# Editing a helical minibinder against a barstar family protein

The target was a barstar family protein from Rhodocyclales, or possibly one domain of it.

Target sequence: MSDLLRNGVFPLPATLPAECHCLDLSGSHTPSELLQRIGTALGFPDWYDANFDALFDCLIDAANIDCLALTGLEAFAAAQAEAFSTLHLVLAAVCDVRGELGQPVCFYLAGLSDGRAHAGG

Starting binder, 68 residues: QSEEDLEELEEAREEFRPLLREFIKKIEDFASPEELKEIIKEFYRIFLPFMRELLKKRKEEKEKQKEQ

Computed backbone of the complex, before any changes:
């Protein structure tokens, strides 16, 4: 019943759904580099400045994306814990906005500690 | 540490959602779908950074009290 309306940020599953966009972000060293790679891979508009505000706006407007997996982030999450936490919150906020608009989105985020202490979106 | 901060932000987000939903109900008859989207985005854009800054200040104050 609720699997057709999945809306939230989840740990990476063993097998991604076939329709899920998958980004390999391994080797990203800085928040700016990570955000640049996301924007390039998803074809964000020219005004995207690779910052968290721009990511928020672009993911809300990306109606063609209803499932996105961000992989290869374990080292980034350990080395850039504050930026990773900000990424997590931005993705959760995107889910909240899109949920209110009837446009749910599912994010699979590598680097989560399995999500057992956190409520999904 | 960072798990506790994230958990507090998640709790604040969960408390905020019903208030936002009630606000949306009051304005949805007066706003186009695009206007409504922008209003909701601005609420989240303001709320999340504000809560993050508030938690940072509480953490800094606790650390200063420990040093004294």

The site lay on the target's helices. It combined a hydrophobic patch (Phe56, Ile60, Leu89, Val90, Ala93, Val97, Leu101) with acidic residues (Asp53, Asp57, Asp61, Glu82, Asp96, Glu100), and the binder faced it with two helices. All structures, and all gains or losses in binding, were computed rather than measured.

Each variant was compared with the parent sequence, meaning the best design up to that point. Edited positions always belong to the binder.

## Arginine in place of Glu14, proline in place of Arg17, asparagine in place of Tyr44

This variant came out behind in the prediction, and its position on the target was uncertain. Glu14 had made no lasting contact, but Arg17 in helix 1 had formed a salt bridge with target Asp96. Tyr44 in helix 2 had hydrogen-bonded to the same aspartate while resting on target Phe56, Ala93 and Val97. Proline tends to break helices and asparagine cannot cover the area of an aromatic ring, so either could have contributed.

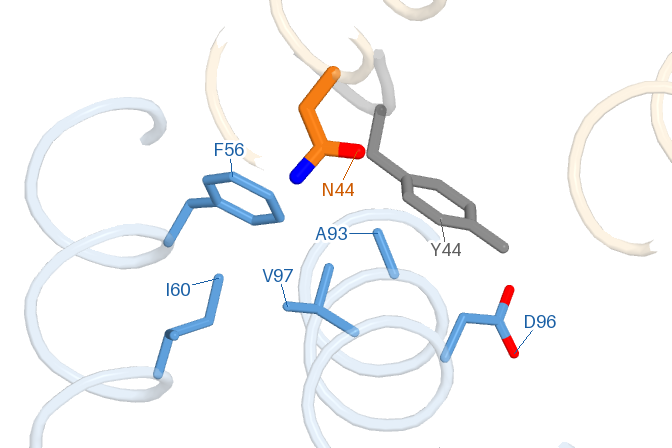
Asparagine in place of Tyr44, overlaid on the parent's pose near target Phe56, Ala93, Asp96 and Val97, with the old side chain gray, the new one orange and target residues blue. The close-ups each come from a single predicted structure, whose polar contacts are dashed; the text goes by what most predictions agree on, which may be fewer bonds.

## Valine in place of Glu7, phenylalanine in place of Glu10, arginine in place of Ile24

Predicted binding was essentially unchanged, and the parent sequence stayed. In helix 1, Glu7 had only grazed target His118, Glu10 had lacked a regular partner, and Ile24 had leaned on target Glu100. The variant could not be placed reliably, leaving any new contacts unknown.

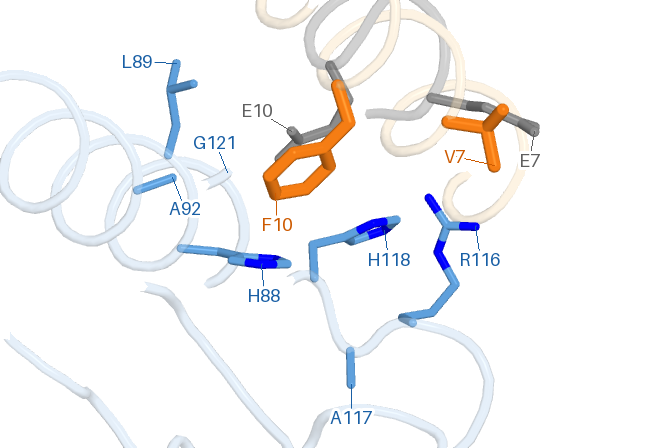
Phenylalanine in place of Glu10 and valine in place of Glu7, with target His88, Leu89, Ala92 and His118.

## Arginine in place of Ile40, methionine in place of Arg52, isoleucine in place of Leu55

Together these helix 2 edits were expected to enhance affinity, and the variant became the parent sequence. Ile40 had touched target Val97, whereas Arg40 reached target Glu100 and formed a salt bridge. Arg52 had rested on target Thr86, whereas Met52 lay against target Leu89. Neither residue at position 55 made consistent contact. Pairing opposite charges and bringing hydrophobic groups together both made chemical sense, though no edit could be credited alone.

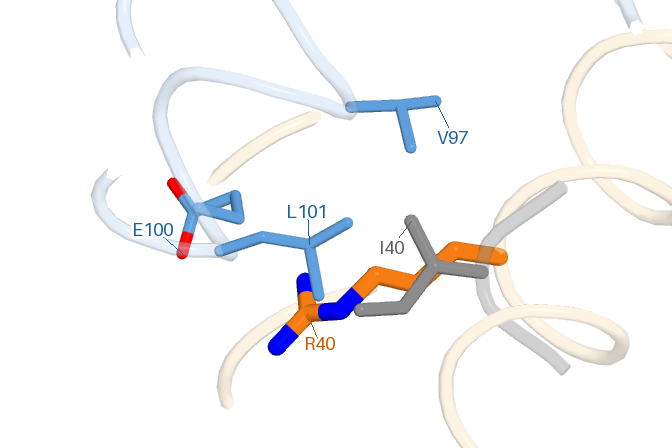
Arginine in place of Ile40, with target Val97, Glu100 and Leu101.

## Lysine in place of Arg17, methionine in place of Arg21, methionine in place of Arg45

The combination was computed to be unfavorable and gave no dependable pose. The arginines had formed salt bridges with target Asp96, Glu100 and Asp57, respectively. Methionine is long but uncharged, so poorer charge matching was a plausible cause.

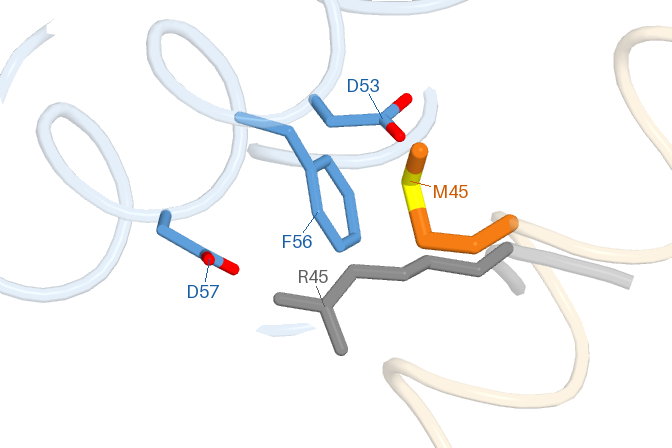
Methionine in place of Arg45, with target Asp53, Phe56 and Asp57.

## Phenylalanine in place of Arg40

This edit was predicted to diminish binding, and the binding mode became uncertain. Phenylalanine could not reproduce the salt bridge between Arg40 and target Glu100, which suggested that the charge mattered more here than hydrophobic bulk.

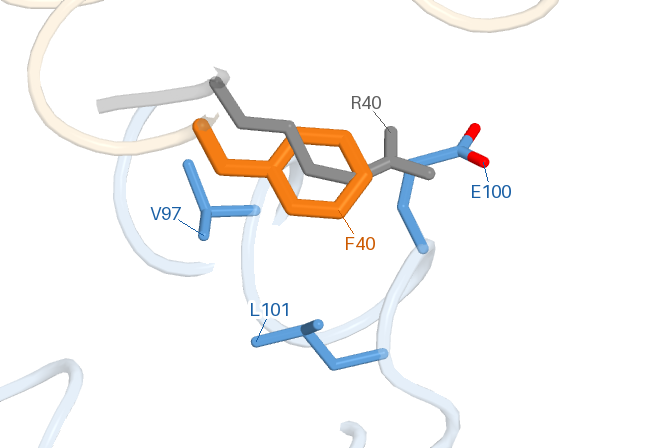
Phenylalanine in place of Arg40, with target Val97, Glu100 and Leu101.

## Alanine in place of Leu9

Alanine was predicted to boost binding greatly and was carried into the new parent sequence. Like leucine, it touched target Leu89 from helix 1, but the whole binder shifted. Binder Leu48 gained contact with target Phe56, and binder Met51 with target Leu89. Binder Lys41 left target Phe56 and Asp57 to pair with Asp61, which binder Lys37 released. The smaller side chain probably let helix 2 settle better onto the hydrophobic patch.

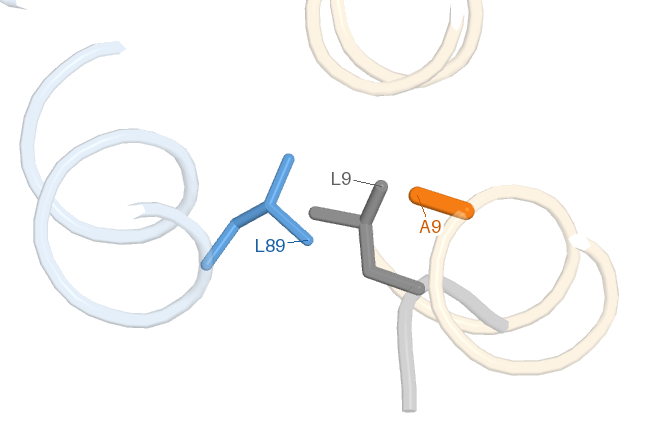
Alanine in place of Leu9 beside target Leu89, with the old binder overlaid on the new pose.

## Lysine in place of Arg21

The variant came out far behind in the prediction. Arg21 had formed a salt bridge with target Glu100, but lysine held no stable contact. Binder Leu6 and Ile55 also lost touch with target Ser85. Charge alone seemed insufficient, perhaps because arginine reaches farther and offers more hydrogen-bond donors.

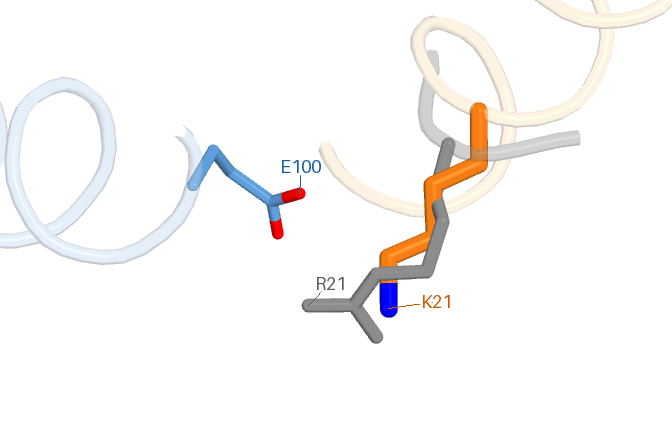
Lysine in place of Arg21, with target Glu100.

## Methionine in place of Ser2

This edit was expected to reduce affinity sharply. Ser2, at the start of helix 1, had been free of the target, while methionine lay against target Ala77 and Phe84. Target Leu89 meanwhile lost binder Ala9 and gained binder Arg13. The added contact may have pulled the helix out of a better fit.

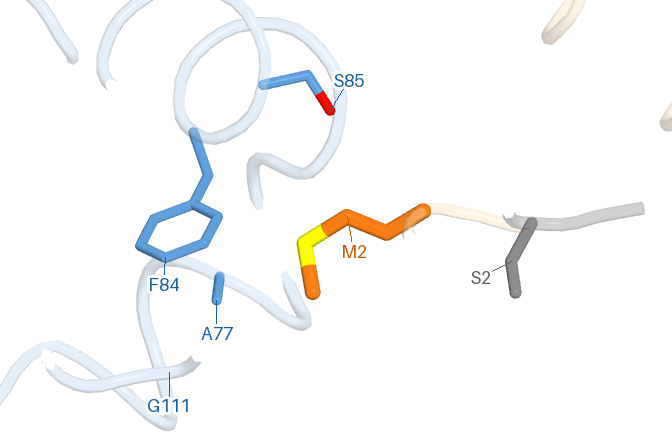
Methionine in place of Ser2, with target Ala77, Phe84, Ser85 and Gly111.

## Asparagine in place of Glu42, lysine in place of Arg58, isoleucine in place of Lys62

These edits were computed to be strongly unfavorable. None of these helix 2 positions engaged the target before or after, yet the pose moved. Binder Ala9 lost target Leu89, and binder Lys37 and Lys41 returned to their earlier salt bridges. The effect was presumably indirect, perhaps because asparagine and isoleucine favor helices less than the residues they replaced.

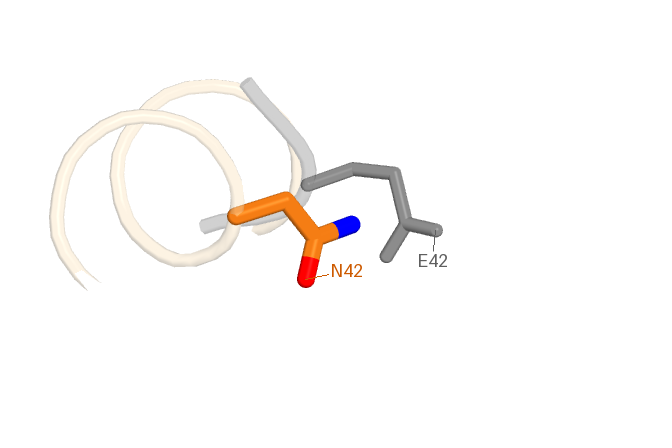
Asparagine in place of Glu42, with the old binder overlaid on the new pose and no target residue close enough to show.

## Glutamine in place of Glu14

Predicted binding fell steeply. Neither side chain held on to the target, so direct contacts did not explain the result. Elsewhere, binder Leu48 lost target Phe56, binder Ile55 lost target Ser85, and Lys37 and Lys41 again reverted.

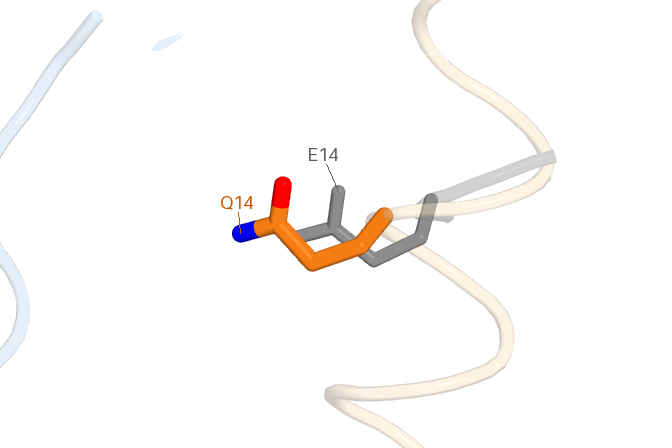
Glutamine in place of Glu14, with no target residue close enough to show.

## Lysine in place of Arg45

A large drop in affinity was predicted. Lysine kept arginine's contact with target Phe56 and its salt bridge with Asp57, and also touched Asp53. However, the binder shifted, and its Leu48 came away from target Phe56 and Val90. Preserving the local salt bridge apparently did not preserve the surrounding hydrophobic fit.

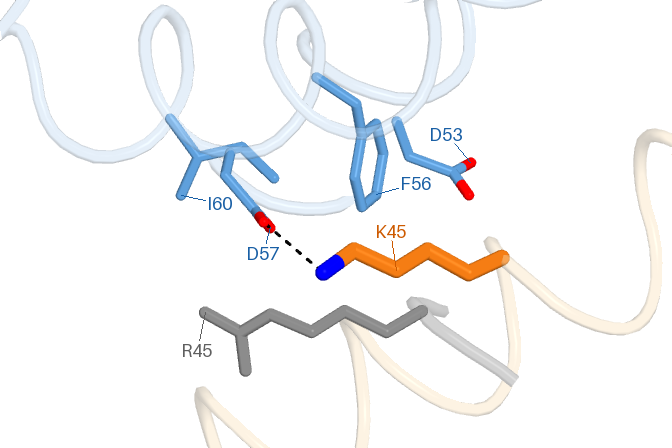
Lysine in place of Arg45, with target Asp53, Phe56, Asp57 and Ile60.

## Phenylalanine in place of Leu6, leucine in place of Arg13, phenylalanine in place of Arg40

In the prediction, this variant trailed far behind. Leu6 had fitted against target Ser85, His88 and Leu89, whereas phenylalanine touched Phe84 and His88. Leu13 lay on target Leu89 and Ala92, giving up arginine's salt bridge with Asp96. Phe40 touched target Val97 and Glu100 but could not pair with the charge. The new hydrophobic contacts seemingly did not repay those losses.

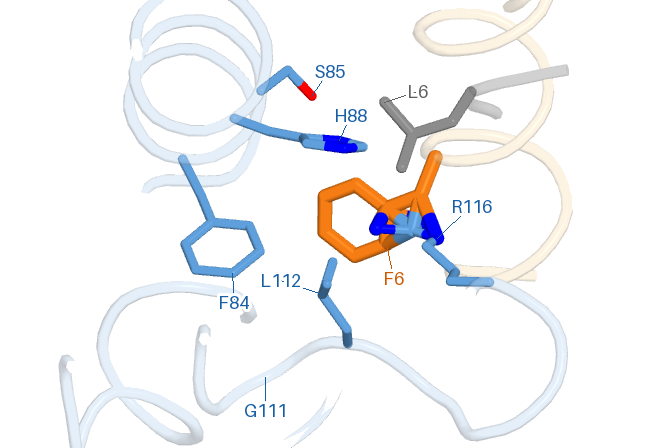
Phenylalanine in place of Leu6 near target Phe84, Ser85 and His88, with the old binder overlaid on the new pose.

## Phenylalanine in place of Leu6, alanine in place of Arg17, glutamate in place of Lys26

This set was predicted to diminish binding markedly. Of leucine's partners on the target, Phe6 kept only His88. Ala17 merely brushed target Asp96, where arginine had formed a salt bridge, and position 26 stayed out of the interface. Either loss could have mattered.

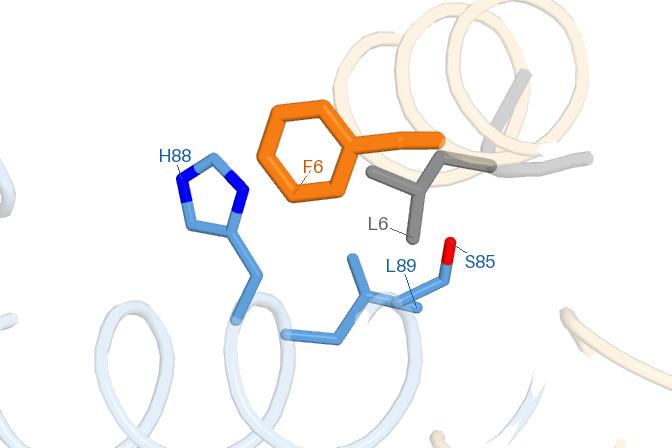
Phenylalanine in place of Leu6, with target Ser85, His88 and Leu89.

## Glutamate in place of Pro33

The edit was computed to be roughly neutral and was not kept. Neither residue at this helix 2 position made lasting contact with the target, consistent with a tolerant position.

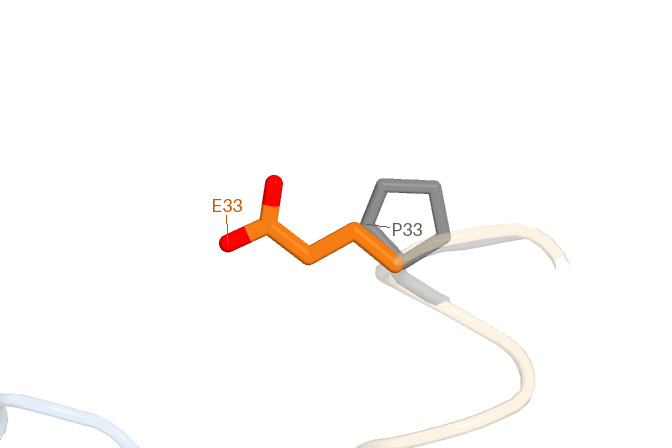
Glutamate in place of Pro33, with no target residue close enough to show.

## Glutamine in place of Met52

Glutamine was expected to reduce affinity. In the current parent, Met52 rested on target Thr86, and glutamine did too. However, binder Lys59 lost its packing against target Glu82, and Lys37 and Lys41 regained their earlier salt bridges. A polar amide may suit this edge of the hydrophobic patch less well than methionine.

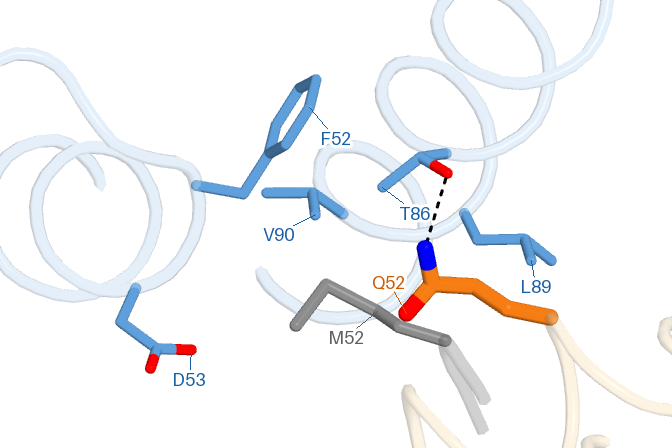
Glutamine in place of Met52, with target Phe52, Thr86, Leu89 and Val90.

## Histidine in place of Arg17

This edit was computed to be highly unfavorable, with no trustworthy pose. Histidine is shorter than arginine and mostly uncharged at neutral pH, so it probably could not sustain the salt bridge with target Asp96.

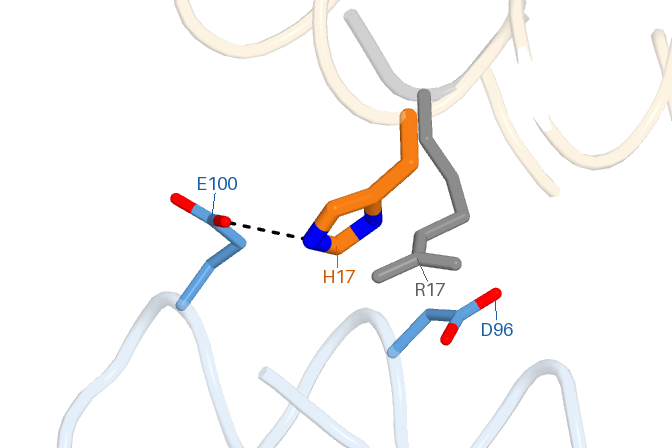
Histidine in place of Arg17, with target Asp96 and Glu100.

## The best design

The best design carried alanine in place of Leu9, arginine in place of Ile40, methionine in place of Arg52 and isoleucine in place of Leu55. It came out far ahead of the starting binder in the prediction, with a confidently modelled interface.

Final sequence: QSEEDLEEAEEAREEFRPLLREFIKKIEDFASPEELKEIRKEFYRIFLPFMMELIKKRKEEKEKQKEQ

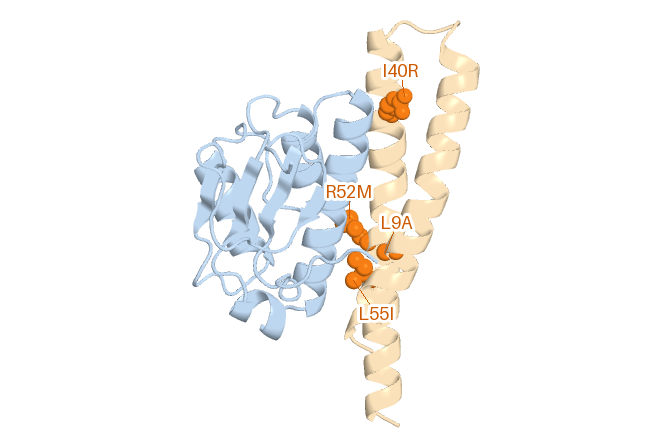
The final complex, with the target pale blue, the binder pale orange and side chains that differ from the start as orange spheres.

## What this target wants from a binder

The predictions favored a close hydrophobic fit bordered by positive charge. Binder Leu6, Ala9, Leu48, Met51 and Ile55 surrounded target Leu89, with a small residue preferred at position 9 and methionine preferred over glutamine at nearby position 52. Binder Tyr44 covered target Phe56, Ala93 and Val97 while hydrogen-bonding to Asp96.

The target's acids were best met by arginine: binder positions 13 and 17 for Asp96, 21 and 40 for Glu100, and 45 for Asp57. Support was clearest at 17, 21, 40 and 45, each of which was edited alone. Binder Lys41 and Lys59 added salt bridges with target Asp61 and Glu82.

The predictions argued against replacing those arginines, even with lysine, against methionine at position 2 and, less directly, against phenylalanine at position 6. They also cautioned against assuming that residues outside the interface, such as binder Glu14, were free to change.